Side-chain substitutions in a minibinder against a bacterial extradiol dioxygenase domain protein

A site built mostly from loops poses a mixed chemical problem. Aromatic and aliphatic side chains lie among histidines and exposed backbone amides, so a binder has to cover nonpolar surface while accommodating polar groups that would otherwise bond to water. The site considered here belongs to a bacterial protein annotated as an extradiol ring-cleavage dioxygenase class III enzyme subunit B domain-containing protein, and its partner was a helical minibinder of 68 residues. All structures and binding effects described here were predicted by computation, and none was measured in a laboratory.

Target sequence: MNAIDNNEFTRTWSSLGSGIAPRAIVSVSAHWYTEGTGVTAMDNPRTIHDFWGFPPELSEVTYAAPGDPEIAELVRDVAKPTLVQNDHEWGLDHGTWSVLKHMFPDASIPVVQLSIDATKPLSEHFALGTRLATLARDHNVLIVGSGNVVHNLSLVDWQAGNNGVAWADSFDAAARDIMLDDPSRLESLTSHPDFPRAVPTPDHFLPLAYIAGVNAELGGQVDVFNEQRTLGSLSMTGYRVAS

Starting binder sequence: LVDIDELFREHYDDFSRLARRRGLTDQQVINLMKNNMAKAPPDDQEILKNPKDAFRYFKENLQALPLF

This is the structural model for those sequences.
């Protein structure tokens, strides 16, 4: 994917990491979508290559960031009443390392992944995000959500380039307006007419709920970056919340 | 132009595996291939007349989809 590319999107990710040095990173990736909530608790998470038939360069990517069992335990504590189980089998999936390789290329900052509980509604993910804000406020932990606001691979138009179809543009703009105005209203997007097409499964949308929850607790400005649709039915738009 | 259903069956292991890794059903990938073949520009339509070239074309485009 973009882990080895130098393009407009990955250059923005590089700039986001410049000049900050968090104690640890908690990553919420669309690709760790589980029954129940888990947190990686190993000292040395493996680099997961959860793709097949792609160029060999992607299979050779390693992001050898350490884990942090102490941060994993802190996540479990602040997440209450949400039950979070320690996990020793997952690792750093490509949703995580593809972004972090550009933000923090040295791989020196500890990384912990938190899974998305597929059995919970958006409101529970938002609420968990508000609790994770304590990590950012009090422990110098960076919370990263990796997903897409608009993610419909079945409707991709290979000829669209970096353009969206009208409904994708409309839904992405609605999400941006909410995130810039009041992220606590994120759930209202589930009533948007384009929601079923933009979000055919929740996994790529739900990471944003965590970022919205962090912002609701911390307050502060929300910045938009990489505001772009691609291939008609995908959006690259990202959000940064001040801590 | 090639028959998408036949092409998918002929290369079932490759296409079904690509579909599964993206969270798509076989039918969703078949429909995606049909829709994009119908929209293909003339140079691509020429490629899509030959089954071996068409297989490579669809495999490469499916592999190029973002992995998020």
């Amino acid at each position: 994917m973009n882990a080895i590319d130098n393009n407009e999107f990955t250059r923005t990710w590089s700039s986001l990491g410049s000049g900050i040095a968090p104690r640890a990173i908690v990553s919420v990736s669309a690709h760790w979508y589980t029954e129940g909530t888990g947190v990686t608790a190993m000292d040395n998470p493996r680099t997961i290559h959860d793709f097949w038939g792609f160029p060999p360069e992607l299979s050779e990517v390693t992001y050898a960031a350490p884990g942090d069992p102490e941060i994993a335990e802190l996540v479990r504590d602040v997440a209450k009443p949400t039950l979070v189980q320690n996990d020793h089998e997952w690792g750093l999936d490509h949703g995580t390392w593809s972004v972090l390789k550009h933000m923090f290329p040295d791989a020196s900052i500890p990384v912990v992944q938190l899974s998305i509980d597929a059995t919970k509604p958006l409101s529970e993910h938002f609420a968990l995000g508000t609790r994770l804000a304590t990590l950012a406020r009090d422990h110098n932990v960076l919370i990263v959500g990796s997903g897409n606001v608009v993610h419909n691979l079945s409707l991709v138009d290979w000829q669209a380039g970096n353009n969206g179809v009208a409904w994708a543009d409309s839904f992405d703009a609605a999400a941006r307006d909410i995130m810039l105005d009041d992220p606590s209203r994120l759930e209202s997007l589930t009533s948007h007419p384009d929601f079923p097409r933009a979000v055919p499964t929740p996994d790529h949308f739900l990471p944003l709920a965590y970022i919205a929850g962090v912002n609701a607790e911390l307050g502060g400005q929300v910045d938009v970056f990489n505001e772009q649709r691609t291939l008609g039915s995908l959006s690259m738009t990202g959000y940064r919340v001040a801590s | 132009l090639v028959d998408i259903d036949e092409l998918f069956r002929e290369h079932y292991d490759d296409f079904s595996r690509l579909a599964r890794r993206r969270g798509l059903t076989d039918q969703q990938v078949i429909n995606l291939m049909k829709n994009n073949m119908a929209k293909a520009p003339p140079d691509d339509q020429e490629i899509l007349k030959n089954p071996k070239d068409a297989f490579r074309y669809f495999k490469e485009n499916l592999q190029a989809l973002p992995l998020f």

In the starting model, binder helix 2 lay against the target loop spanning D50 to F54 and also reached target L153. Helix 3 followed a second target loop, from S154 to W158. Helix 5 met both loops, and the binder's C-terminal residue sat near target H31 and H204. Each design below was made from, and compared with, the highest-ranked design up to that point, called the template.

The edit N61K, in helix 5, outperformed the starting design in silico. Both the asparagine and the lysine rested against target W158, while contacts from binder Y57 to W158 and from binder L67 to target F54 disappeared. Lysine can offer an indole ring a run of methylene groups and a positive charge, which may have suited this position, although no new contact accounted for the gain. N61K was carried forward.

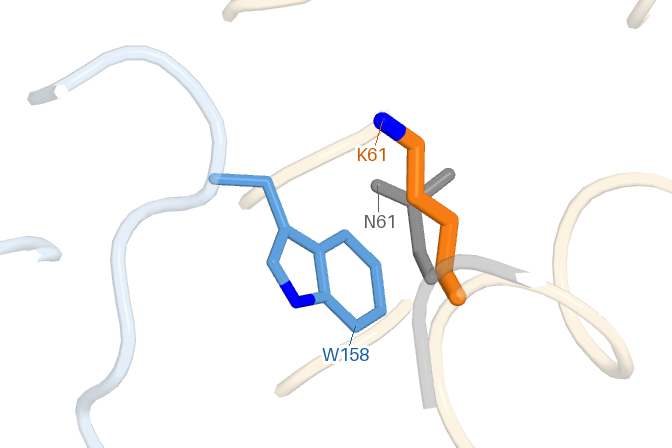
The N61K edit beside target W158, with the old side chain in gray, the new one in orange and the target in blue. Dashes in these pictures mark polar contacts in a single prediction; a bond that most other predictions lack is treated as absent in the text.

L67I, near the C terminus, ranked about level with the template. Leucine had touched target M1, F51 and H94, with backbone hydrogen bonds to H31 and H94. Isoleucine retained F51 and H94, including the bond to the latter, but gave up M1 and H31. Those interactions apparently mattered little, and the template kept its leucine.

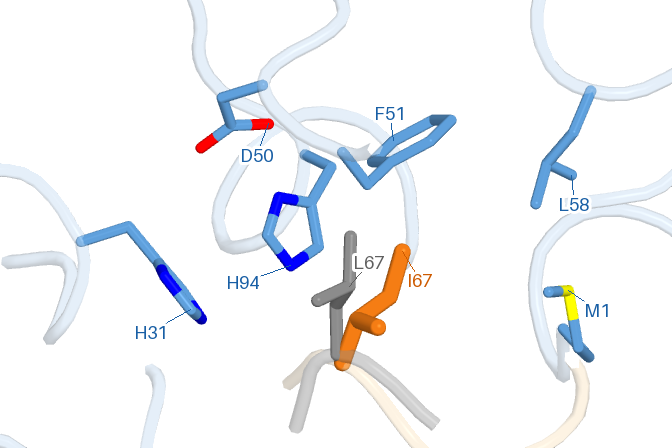
The L67I edit among target M1, H31, F51, L58 and H94.

At the C terminus itself, F68V was predicted to stabilize the complex. Phenylalanine had engaged the template's target site only through a hydrogen bond from its backbone to H204. Valine kept that bond, added another to target H31 and nestled against target N148 and H151, while binder L67 regained target F54. The smaller side chain may have let the chain end settle more closely among these polar residues. This design became the template.

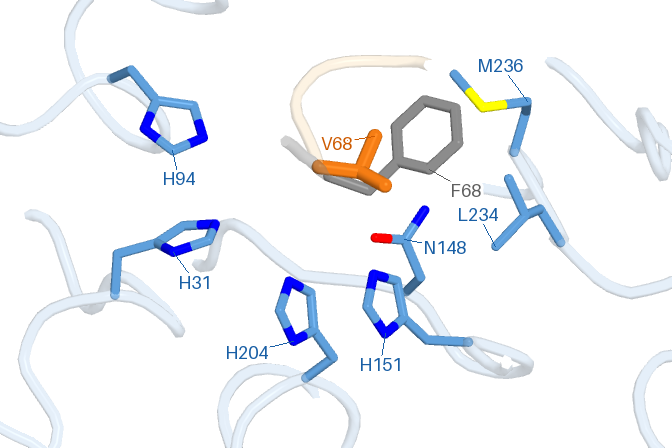
The F68V edit, with target H31, N148, H151 and H204 among the surrounding residues.

With R17Y, in helix 2, the design ranked lower. Arginine and tyrosine each lay against target W52, so the contacts did not explain the decline. A guanidinium group and a phenol can both stack on tryptophan, but the phenol may have fitted this position less well. Arginine was retained.

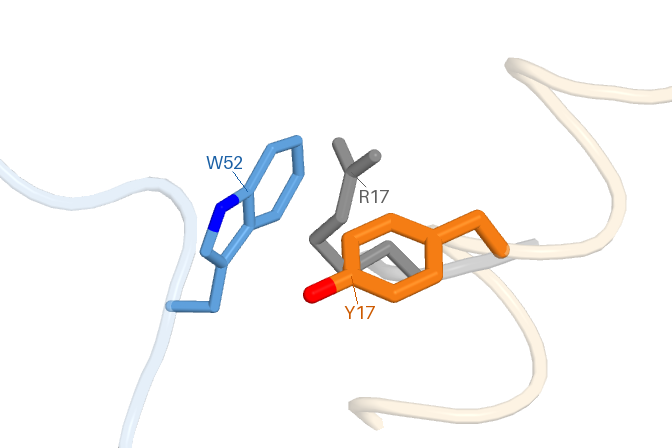
The R17Y edit next to target W52.

The paired edits R22L/V68F outperformed the template in silico. In helix 2, arginine had touched target F54 and L153, whereas leucine met only L153, a chemically similar partner. The restored F68 kept a backbone hydrogen bond to target H31 but lacked valine's interactions with N148, H151 and H204, and binder P66 lost contact with target L231. This comparison alone could not divide the credit. However, the design differed from the earlier, lower-ranked N61K template only by R22L, which suggested that leucine was helpful, at least alongside F68. Both edits were carried forward.

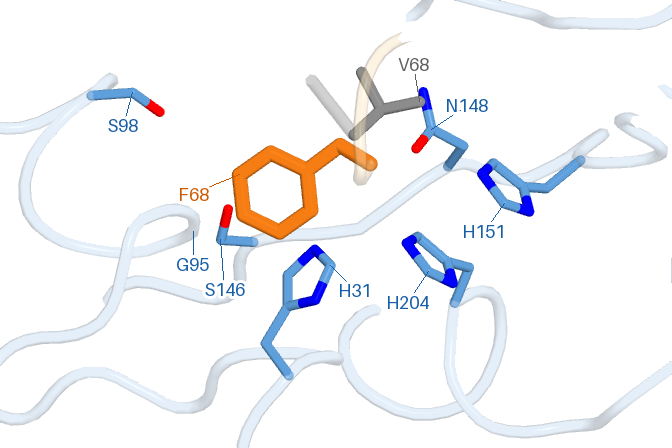
The V68F edit of the R22L/V68F design, shown with target residues including H31, N148, H151 and H204.

L67S left the ranking essentially unchanged. In this template the leucine leaned on target F51, whereas serine only grazed target H94. Together with the isoleucine result, this suggested that position 67 did not need a large hydrophobic side chain. The edit was not adopted.

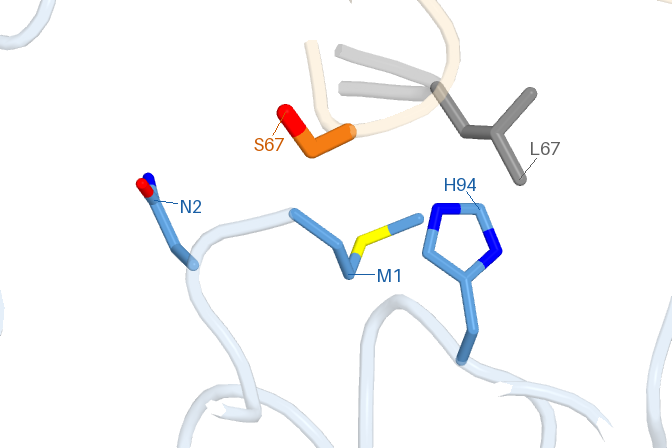
The L67S edit near target M1, N2 and H94, with the old binder superimposed on the new pose.

The design carrying Q63L, in helix 5, performed about as well as the template in silico. Glutamine had contacted target F54, and leucine contacted both G53 and F54. A nonpolar side chain is a reasonable neighbor for phenylalanine, but the broader contact brought no evident advantage, and glutamine stayed.

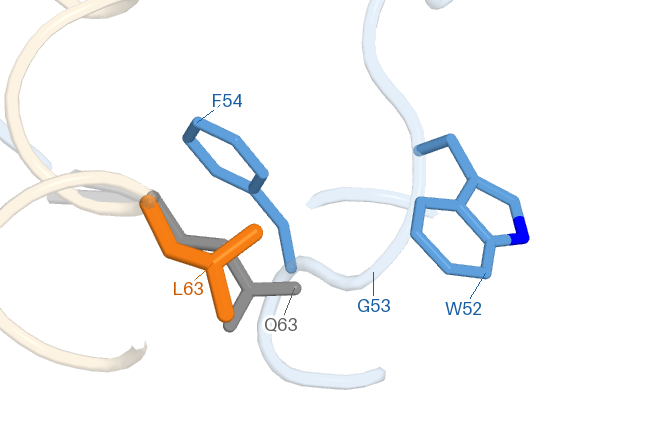
The Q63L edit alongside target W52, G53 and F54.

D44Q, in helix 4, was predicted neither to stabilize nor to destabilize the complex. Aspartate had only brushed target Q159, while glutamine formed a hydrogen bond to it. Such a bond between flexible polar side chains may simply have replaced comparable bonds to water. The template remained as it was.

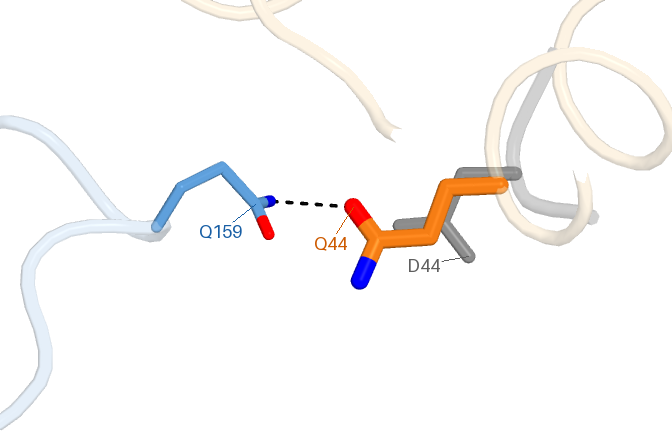
The D44Q edit and target Q159.

K61M underperformed in silico. Methionine still touched target W158, as lysine had, but binder F58 and L62 lost their contacts with that ring, while binder P66 gained one with target F54. Lysine had now ranked above both a shorter polar residue and an uncharged one of similar length. Its combination of reach and charge may therefore have mattered, either directly or through the arrangement of its neighbors around the tryptophan. K61 was kept.

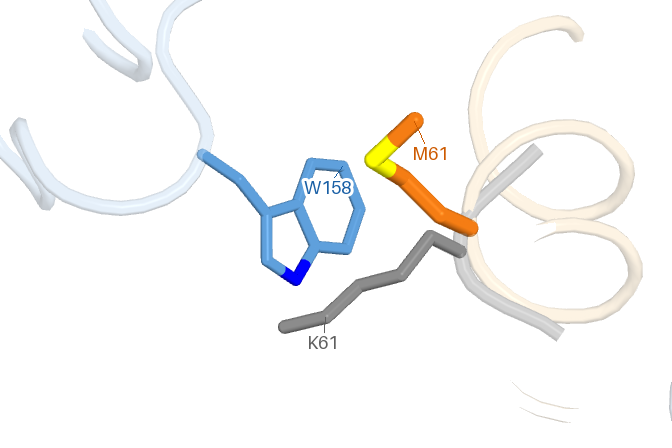
The K61M edit beside target W158.

With R17F, the design ranked on a par with the template, and arginine again remained in place. Phenylalanine preserved the contact with target W52, so a positive charge did not appear essential here. The poorer showing of tyrosine might have reflected its hydroxyl group, but the two aromatic residues were tested on different templates, and their contacts did not distinguish them.

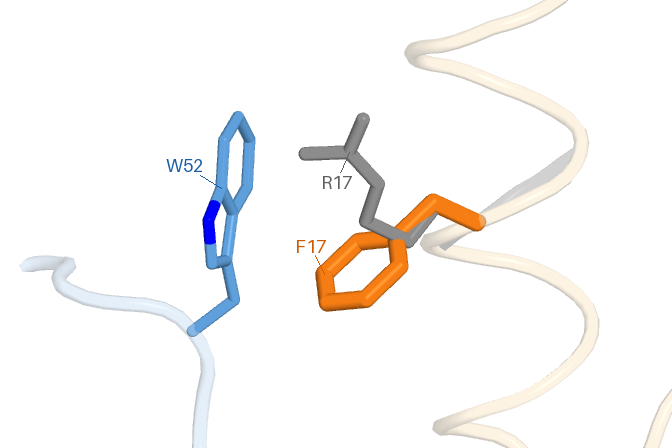
The R17F edit next to target W52.

P66Q, near the end of helix 5, ranked higher than the template. Proline had made no persistent contact with the target. Glutamine lay against target F51, hydrogen-bonded to the backbone of target W52, and used its own backbone to bond with target H94. Elsewhere, binder D14 came into contact with W52, and binder Q63 gained a hydrogen bond to the backbone of target G53. Replacing proline restores a backbone NH and relaxes a conformational restriction, so the benefit may have come from the main chain as well as the new amide. P66Q entered the template.

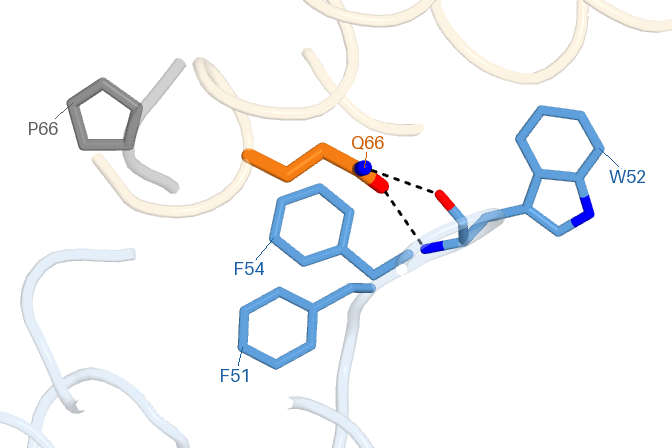
The P66Q edit with target F51, W52 and F54, the old binder overlaid on the new pose.

In helix 3, N36M was predicted to destabilize the complex severely. Asparagine had hydrogen-bonded to the backbone of target V156 and W158 while also resting against W158. Methionine preserved only the nonpolar contact. Binder F58 and L62 also parted from W158, and binder L67 from target F51. The short amide probably held the target loop in register with the binder, a role that a thioether could not fill. The edit was discarded.

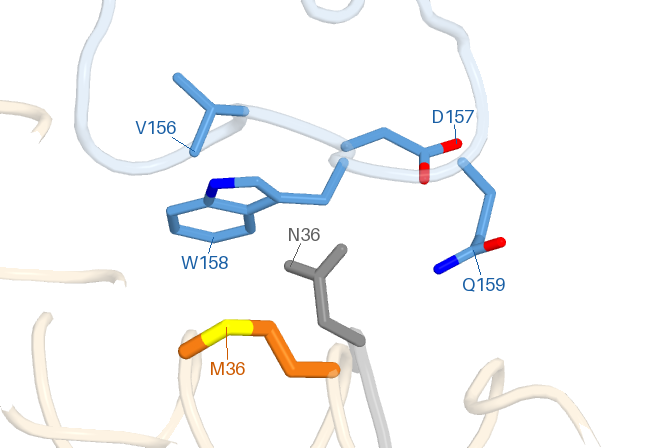
The N36M edit along target V156, D157, W158 and Q159.

R21G, in helix 2, made no appreciable difference to the ranking. Arginine had lain across target F51 and W52, and glycine kept no lasting contact with the target. Since even removal of the side chain was tolerated, those contacts seemed to contribute little on balance. The template retained R21.

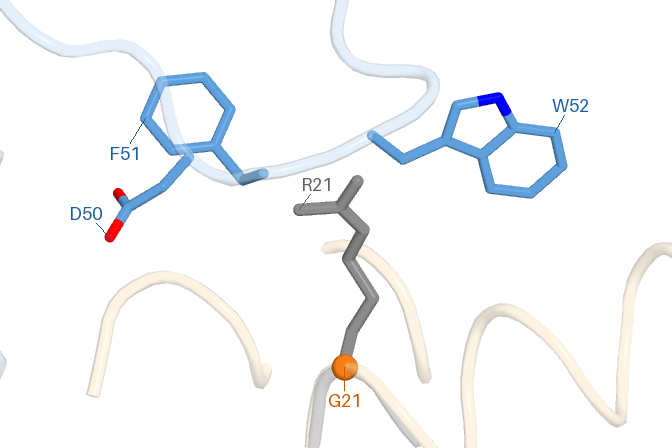
The R21G edit opposite target D50, F51 and W52.

The L32K design ranked far lower than the template. Leucine, in helix 3, had sat against target V156 and W158. Lysine touched S154 and W158 and hydrogen-bonded to the target backbone at L153, S154 and V156. At the same time, binder N36 exchanged its bonds to the V156 and W158 backbone for one to target Q159, and binder Q28 lost contact with S154. The new bonds apparently could not compensate for placing a charge in a nonpolar patch and disrupting the N36 interactions, an interpretation consistent with N36M. Leucine was retained.

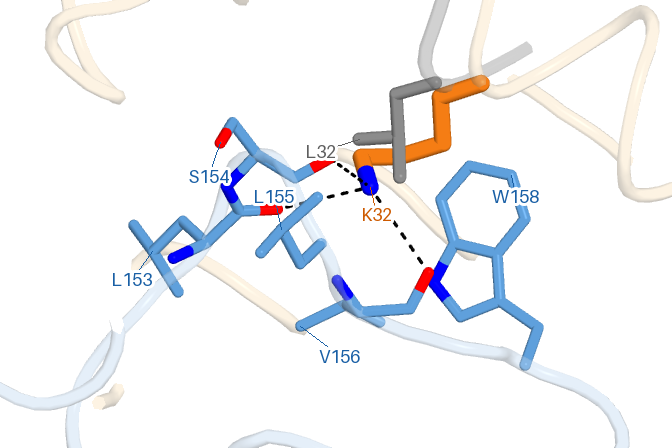
The L32K edit beside target L153, S154, L155, V156 and W158.

L18I, in helix 2, was neutral in silico. Both isomers touched target W52, suggesting that this contact was insensitive to where the side chain branched. The edit was not carried forward.

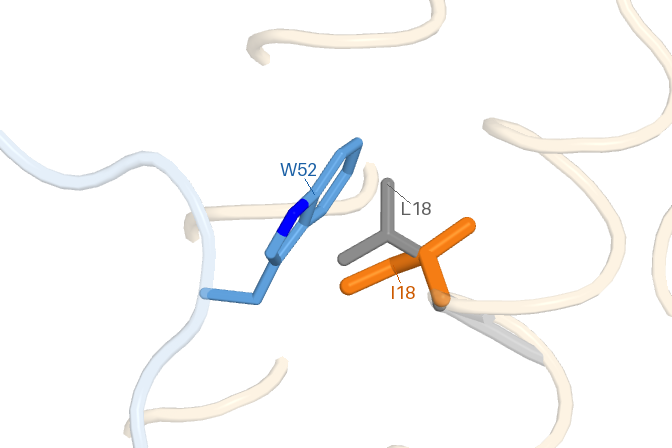
The L18I edit and target W52.

L65F, in helix 5, underperformed the template in silico by a wide margin. Phenylalanine met the same target residues as leucine, namely L153, V156 and W158, but the surrounding contacts changed. Binder L32 and L62 lost W158, and binder F68 lost target M236, while new contacts joined binder Y57 to W158 and binder L67 to target L58. The larger, rigid ring probably crowded a cluster that leucine already filled well. L65 stayed in the template.

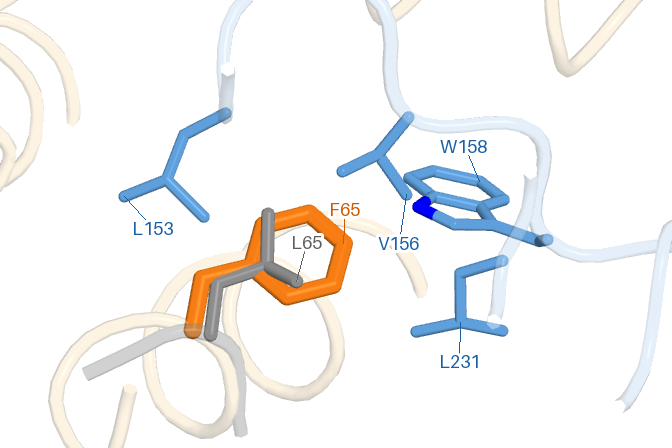
The L65F edit among target L153, V156, W158 and L231.

The best design overall was the template established by P66Q. It carried R22L/N61K/P66Q relative to the start, position 68 having returned to phenylalanine. It ranked far higher than the starting design, and its interface was predicted with confidence.

Final binder sequence: LVDIDELFREHYDDFSRLARRLGLTDQQVINLMKNNMAKAPPDDQEILKNPKDAFRYFKEKLQALQLF

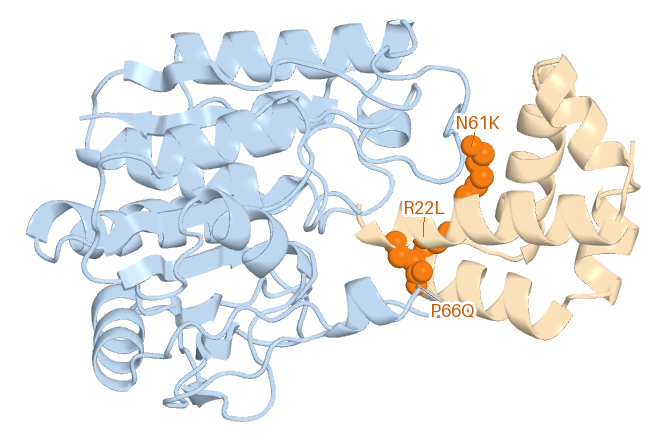
The whole final complex, with the target in pale blue, the binder in pale orange and the side chains changed by R22L/N61K/P66Q as orange spheres.

Taken together, the predictions favored above all a close fit to the target loop from L153 to W158. This called for a short amide at binder position 36 to bond with the loop backbone, and leucine-sized nonpolar side chains at 32 and 65 against target V156 and W158. Lysine was preferred at 61, and leucine appeared preferable to arginine at 22, beside target L153. Binder F58 and L62 completed the modelled cluster around W158, and binder K39 formed a salt bridge with target D157, although these positions were not varied. At the target's F51 to F54 loop, the predictions favored glutamine over proline at binder position 66, where it supplied both surface contact and hydrogen bonding.

Binder positions 18, 21, 44, 63 and 67 tolerated the edits tried, and position 68 appeared in improved designs as either valine or phenylalanine. The predictions disfavored tyrosine at 17 and methionine at 61. They weighed most heavily against losing the amide at 36, introducing a positive charge at 32, or placing a bulky aromatic ring at 65.